Fitting a miniprotein to a DUF4326 domain

The target, a bacterial DUF4326 domain-containing protein, presents a helical face that mixes aliphatic and basic side chains, beside loops bearing proline and tryptophan. A binder must cover this nonpolar surface while accommodating the neighboring charges. Every structure and change in binding described here is computed rather than measured.

Target sequence: MPQRIQRKRTAGWRMPEGAVYVGRPSVYGNPFRAGVDYCWPTIRCGTTPQEVVAAFRNWIGQDTLDPWVCDRGLIVAHVKLKAALDRGDLRGRDLCCWCPLDQPCHADVLLRIANEGDQS

Starting binder, 86 residues: VHLEYKDLSENGKIVFQLVKSHYAELMHFLLESRDVREALRRLKRVEREVEREIRRAGVSEEETEFLRDLAAELKRAFLRAARRIQ

The predicted pose of the binder on its target:
């Protein structure tokens, strides 16, 4: 079962074989930062990890972005990430990020989307 | 031509969303400011930027036609709104 893995700075830590780093700077990175305003008025980042992950979830959950999205970086990132997810690039892969495992992380959103079937 | 968004190349999808964004921003300016003269000046700038983005995307002739048709439709919607304000 694919799992979220915390990347660590400790000596000797190595990313497990077959895992994918999904933090920045990668196509899988969360483009939203705490306390940053974007030109997407229906998505508010906020300052908590939960709010930042919620912004990511809402953004990646759209098939095409609302026409009022005017941030070029968000548009480009959205198209590229959707394409990677549609190709199955993350299907069955453990996903690695810096976030502690007891904290919200966009990797949880990616795990669900990448391995989505009609499962509950 | 029977292309849909889902049929576009990656670059085609990026340009599709950028074109919609440019025209949405322009429409927003028109509706909020109600300054038709300035909005028409901005339309010219939007058209140049959109054409530049389509040309630089490196997409097929079919995708180019699709994206230009999208831009034309959005321009017509904008011009209709501008006429209602005047």
């Amino acid at each position: 079962m694919p799992q979220r893995i915390q990347r660590k700075r400790t000596a000797g830590w190595r990313m497990p074989e077959g895992a994918v780093y999904v933090g920045r700077p990668s196509v899988y990175g969360n483009p939203f930062r705490a306390g940053v305003d974007y030109c997407w008025p229906t998505i508010r980042c906020g300052t908590t990890p939960q709010e930042v992950v919620a912004a990511f979830r809402n953004w990646i959950g759209q098939d095409t972005l609302d026409p009022w999205v005017c941030d070029r970086g968000l548009i480009v990132a959205h198209v590229k990430l959707k394409a990677a997810l549609d190709r199955g690039d993350l299907r069955g892969r453990d996903l690695c990020c810096w976030c502690p495992l007891d904290q919200p992380c966009h990797a949880d959103v990616l795990l669900r989307i990448a391995n989505e079937g009609d499962q509950s | 031509v029977h292309l849909e968004y889902k049929d576009l190349s990656e670059n085609g999808k990026i340009v599709f969303q950028l074109v919609k964004s440019h025209y949405a921003e322009l429409m927003h300016f028109l509706l909020e400011s109600r300054d038709v003269r300035e909005a028409l000046r901005r339309l010219k700038r939007v058209e140049r930027e959109v054409e530049r983005e389509i040309r630089r995307a490196g997409v097929s002739e079919e995708e180019t036609e699709f994206l230009r048709d999208l831009a034309a439709e959005l321009k017509r919607a904008f011009l209709r709104a501008a006429r209602r304000i005047q």

The binder meets the site mainly through its first helix. Substitutions are always in the binder, and each variant is compared with the parent sequence, the best design up to that point.

1. E10R replaces a glutamate that rests on target Val79 and forms salt bridges with target Lys80 and Arg87. The variant is predicted to leave the binder less able to bind. No reliable pose emerges, plausibly because arginine brings positive charge to an already basic patch.

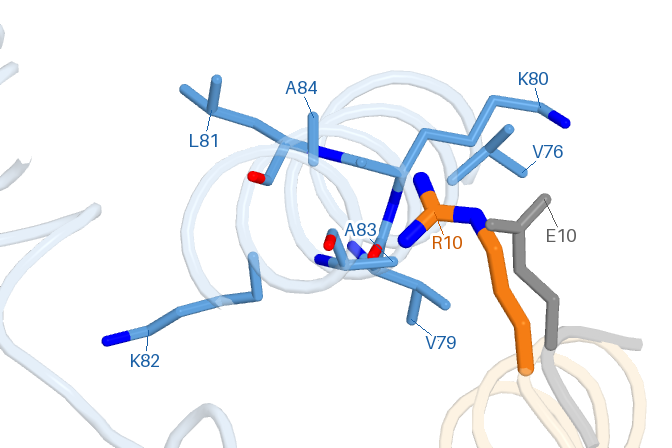
E10R overlaid on the parent's pose near target Val79 and Lys80, with the old side chain gray, the new one orange and target residues blue. Here and below, any dashes link polar atoms that lie close in one sampled model; the description keeps to bonds found in a majority of the models.

2. E49F and E53I alter the second helix, where Glu49 has no steady target contact and Glu53 pairs with target Arg72. By the model's reckoning, the variant binds about as well as the parent, which is retained. Neither new residue holds a contact, although binder Ser21 gains one with target Cys70. The salt bridge appears dispensable here.

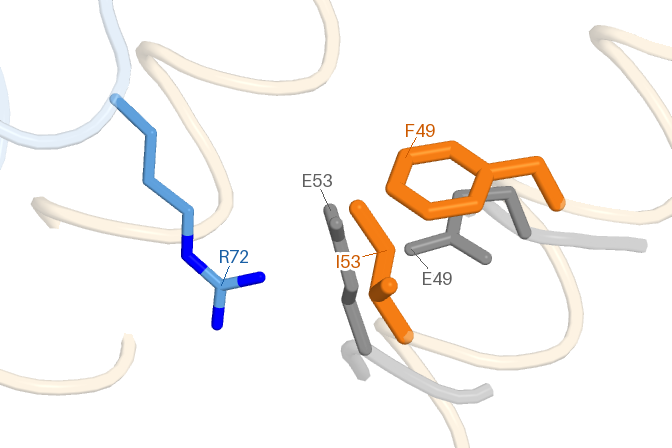
E49F and E53I with target Arg72.

3. E10Q removes the charge that pairs with target Lys80 and Arg87. The variant is predicted to associate about as readily as the parent and is not adopted. Gln10 still rests on target Val79, and binder Ser21 again reaches target Cys70. These salt bridges, too, seem to contribute little net benefit.

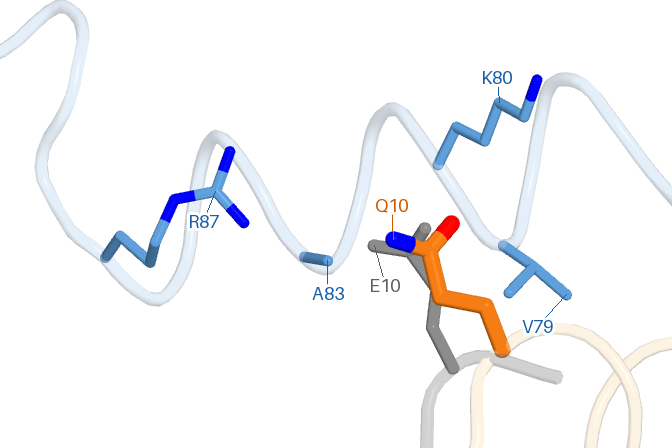
E10Q with target Val79, Lys80 and Arg87.

4. S21A removes a hydroxyl from a residue that hydrogen-bonds to the backbone of target Val69. The variant is expected to bind better and becomes the parent sequence. Ala21 packs against target Cys70, where a methyl group may fit without the cost of stripping water from a hydroxyl.

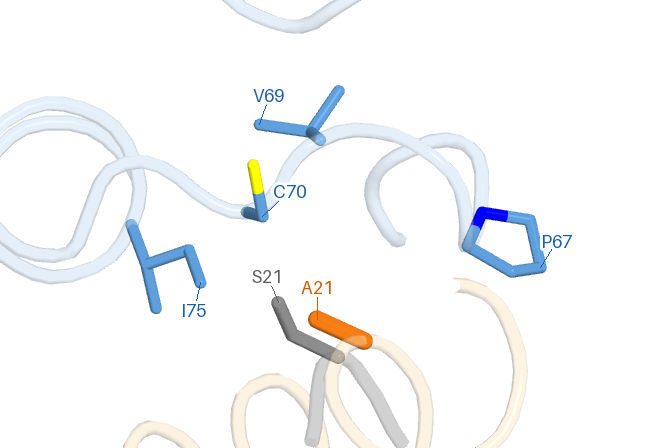
S21A with target Val69 and Cys70.

5. I14M puts a flexible chain in place of the branched one lying on target Val76 and Val79. By the model's reckoning, this is a far weaker binder. It has no dependable pose, and the contacts do not explain so large a loss from a conservative substitution.

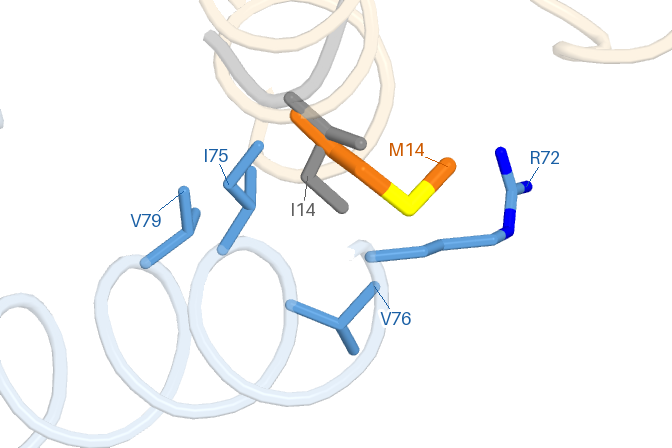
I14M with target Val76 and Val79.

6. I14V, K20V and A21H alter residues that respectively cover target Val76 and Val79, graze Pro67 and contact Cys70. The variant is predicted to associate much less readily. No convincing complex forms. Valine may underfill position 14, or histidine crowd position 21, but the effects cannot be separated.

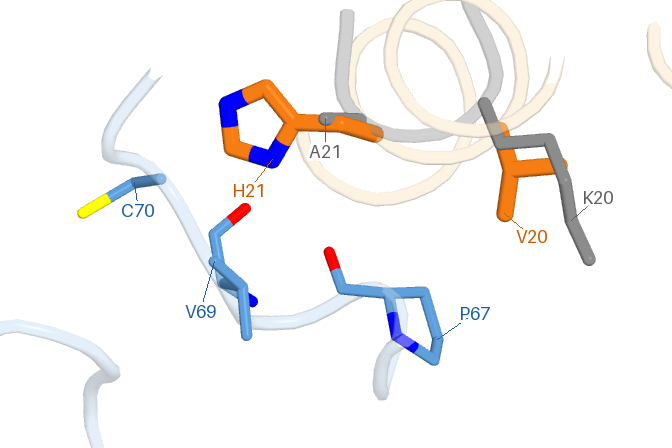
K20V and A21H with target Pro67 and Cys70.

7. I14M is paired with K20R, changing the isoleucine on target Val76 and Val79 and the lysine skimming target Pro67. The variant is computed to be less able to bind than the parent. Its placement is uncertain, although the setback is milder than with I14M alone, suggesting some compensation by arginine.

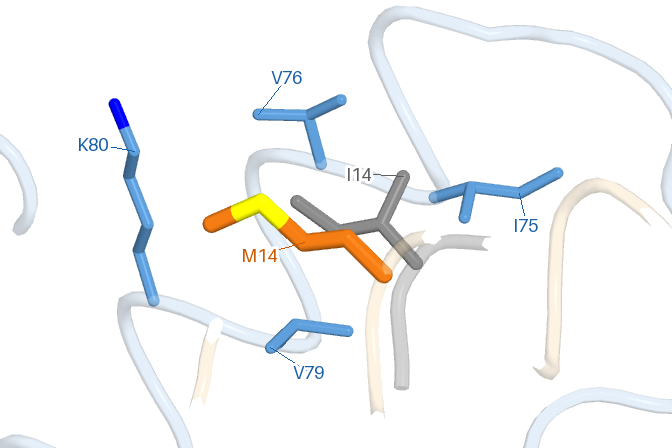
I14M with target Val76, Val79 and Lys80.

8. L18F enlarges a leucine that lies against target Arg72 and Ile75. The model makes this a much weaker binder, with no settled pose. The ring may be hard to accommodate among this parent's other side chains.

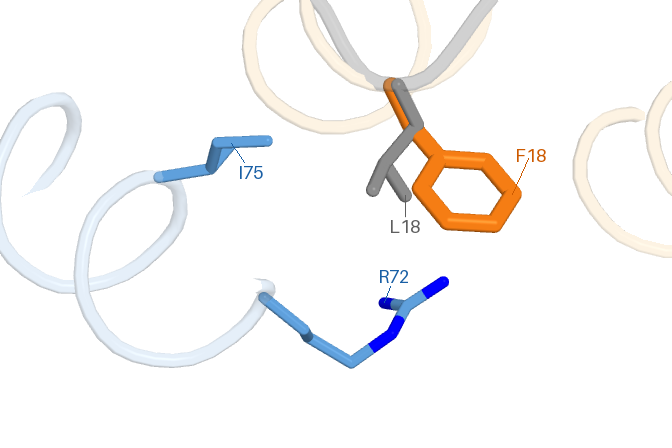
L18F with target Arg72 and Ile75.

9. E10T and K20E replace the glutamate contacting target Val79 and Lys80 and the lysine near target Pro67. The variant is expected to associate less readily. It cannot be placed reliably. Threonine's short reach or the charge reversal at position 20 could be responsible.

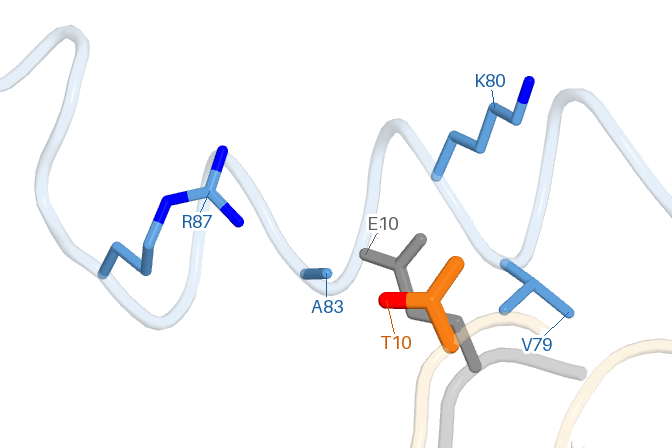
E10T with target Val79 and Lys80.

10. Q17S and K20R come together. Gln17 contacts target Leu65 and Ile75 and hydrogen-bonds to the Leu65 backbone, while Lys20 only brushes target Pro67. The variant is predicted to bind better, and both substitutions are carried forward. Ser17 keeps the Ile75 contact, while Arg20 takes over the backbone bond and packs against Pro67. Binder Phe16 also reaches target Thr64, and binder Arg56 no longer sits close to the like charge of target Arg72. The smaller serine may make room for arginine, though neither substitution is tested alone in this parent.

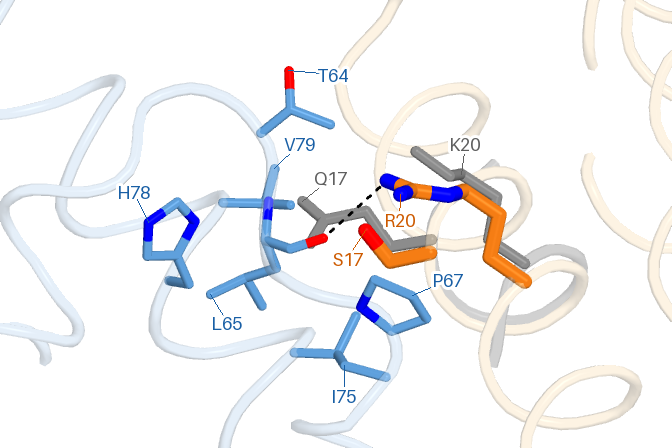
Q17S and K20R with target Leu65, Pro67 and Ile75.

11. E10I and L18Y change the residues resting on target Val79 and on target Arg72 and Ile75, respectively. By the model's reckoning, the variant is weaker than the parent. Ile10 retains its contact, but Tyr18 only skims its two partners, so looser packing there is a possible cause.

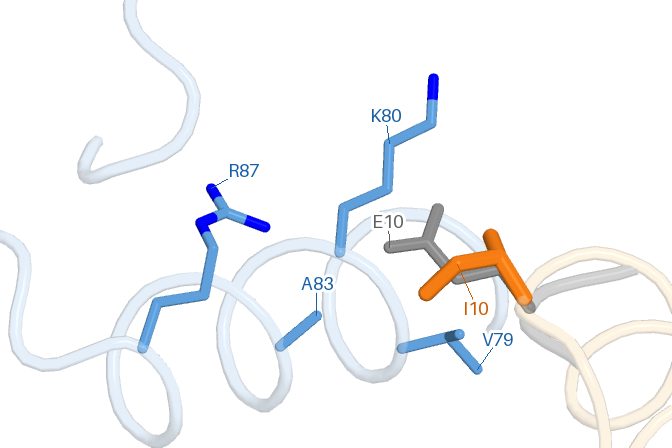
E10I with target Val79, Lys80 and Ala83.

12. F16L, L18V and A24V alter the contacts with target Thr64, with Arg72 and Ile75, and with Pro67, respectively. The variant is predicted to associate far less readily. No credible pose remains. Two side chains shrink and two valines, which favor helices poorly, are introduced, so both packing and helix stability may suffer.

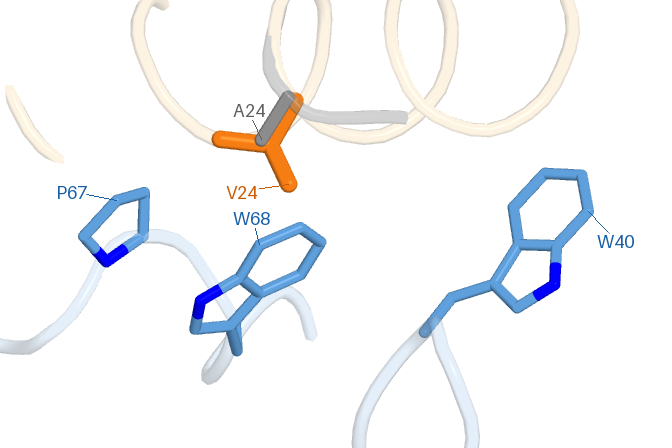
A24V overlaid on the parent's pose near target Pro67 and Trp68.

13. E25K reverses the charge of a residue with no steady target contact, and E53D shortens the partner of target Arg72. The variant is expected to be better able to bind and becomes the parent sequence. Lys25 lightly touches target Trp40, while Asp53 only grazes Arg72. Lysine can interact favorably with an aromatic ring, but such faint contacts hardly explain the gain.

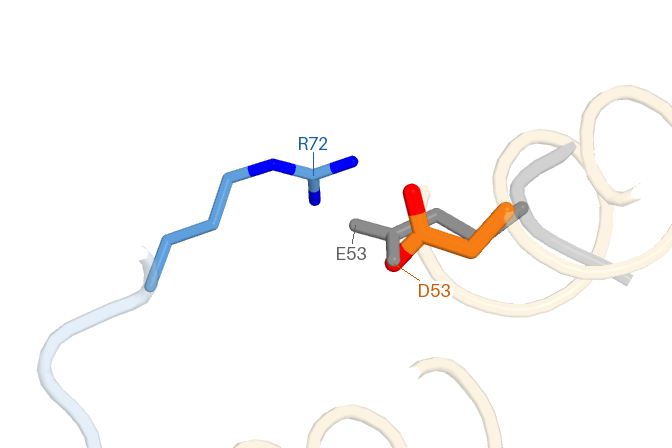
E53D with target Arg72.

14. Y5L and I14E replace a loop tyrosine on target Thr64 and the isoleucine on target Val76 and Val79. The model rates the variant a far weaker binder and finds no firm pose. Burying a carboxylate against two valines is the likelier liability, although Y5L may contribute.

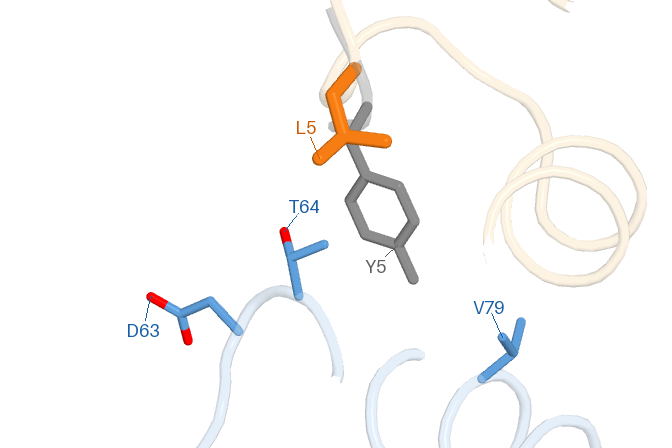
Y5L overlaid on the parent's pose near target Asp63 and Thr64.

15. Y5Q, L18N and D53E change the tyrosine on target Thr64, the leucine on target Arg72 and Ile75, and the aspartate grazing Arg72. The variant is predicted to associate much less readily, and its pose is unresolved. Earlier parents tolerate Glu53, so suspicion falls on the exchange of hydrophobic contacts for polar amides.

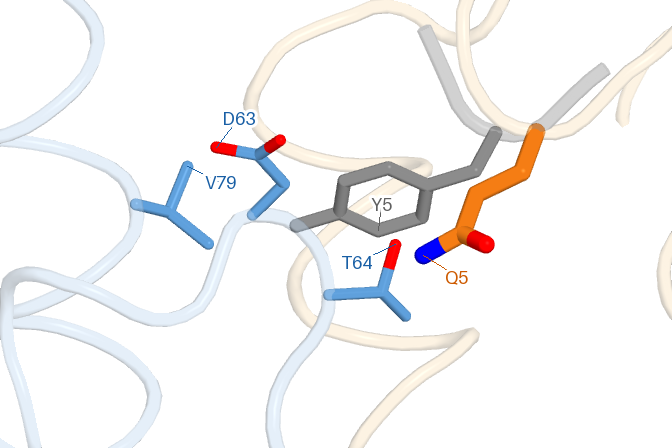
Y5Q overlaid on the parent's pose near target Asp63 and Thr64.

16. I14M, L18F and H22N are combined. Ile14 covers target Val76 and Val79, Leu18 meets target Arg72 and Ile75, and His22 has no steady target contact. The variant is computed to bind better, and all three substitutions are kept. Met14 adds target Lys80 to the valine contacts, Phe18 retains both partners, Asn22 brushes target Arg72, and binder Glu49 gains a salt bridge to it. I14M and L18F are each strongly unfavorable alone in an earlier parent, so their value probably depends on each other, on Asn22 or on the intervening substitutions.

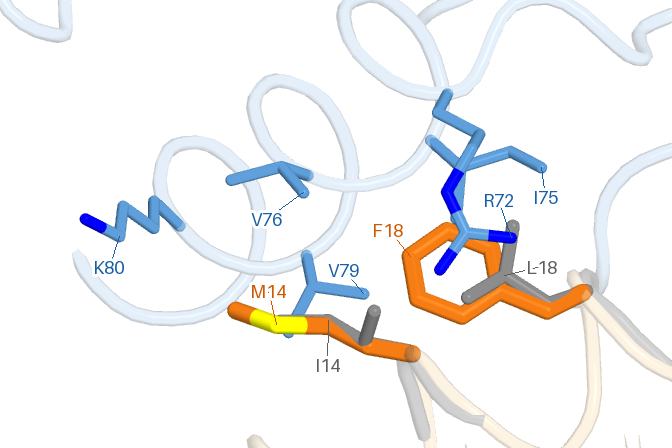
I14M and L18F with target Arg72, Ile75, Val76, Val79 and Lys80.

17. E10K, R20H and K25R replace the glutamate on target Val79 and Ala83, the arginine engaging target Leu65 and Pro67, and the lysine now lying on target Trp40. By the model's reckoning, binding is far weaker. No trustworthy pose results. Lys10 may repeat the repulsion suspected for Arg10, and histidine is probably too short to preserve the backbone bond.

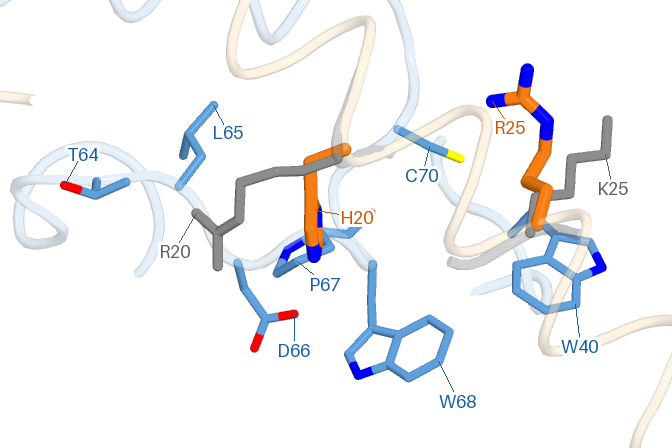
R20H and K25R overlaid on the parent's pose near target Trp40, Leu65 and Pro67.

18. F18Y and K25P alter the ring against target Arg72 and Ile75 and the lysine against target Trp40. The variant is expected to associate far less readily, and no definite pose is found. Proline probably distorts the helix, and the tyrosine hydroxyl may also fit poorly.

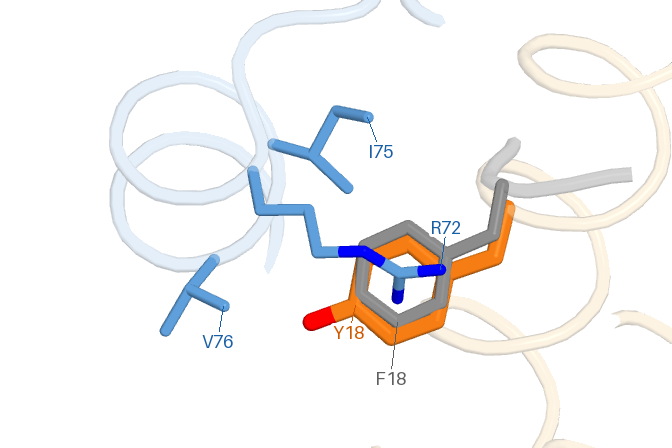
F18Y with target Arg72 and Ile75.

The best design is variant 16, which carries I14M, Q17S, L18F, K20R, S21A, H22N, E25K and E53D. It is predicted to bind far better than the starting design, through a confidently modelled interface.

Final sequence: VHLEYKDLSENGKMVFSFVRANYAKLMHFLLESRDVREALRRLKRVEREVERDIRRAGVSEEETEFLRDLAAELKRAFLRAARRIQ

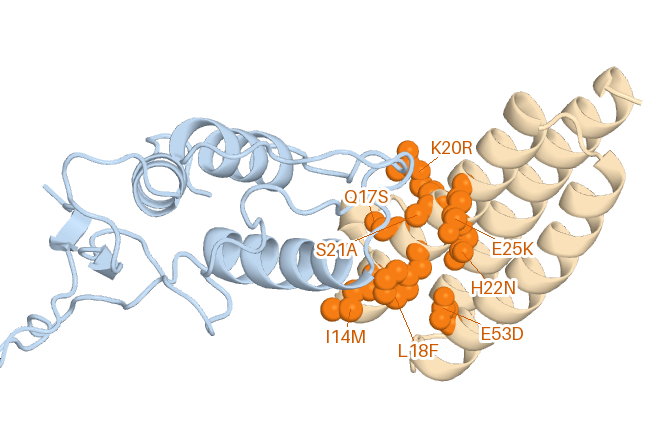
The final complex, with the target pale blue, the binder pale orange and the substituted side chains as orange spheres.

For this target, the predictions favor a helix with hydrophobic side chains at binder positions 14 and 18, covering target Val76, Val79, Ile75 and Arg72. Methionine and phenylalanine serve in the final context but are unfavorable as single substitutions in an earlier one. Small residues suit positions 17 and 21, alongside an Arg20 that reaches the target's Leu65 backbone and Pro67. At the margins, binder Tyr5 and Phe16 meet target Thr64, Lys25 and His28 meet target Trp40, and Glu49 and Asp53 pair with target Arg72, although salt bridges seem secondary to packing. Position 10 accepts glutamate or glutamine.

The predictions disfavor positive charge at position 10. On the less certain evidence of combined substitutions, they also argue against polar or shortened side chains at 14 and 18, tyrosine at 18, bulk at 21 and proline within the binding helix.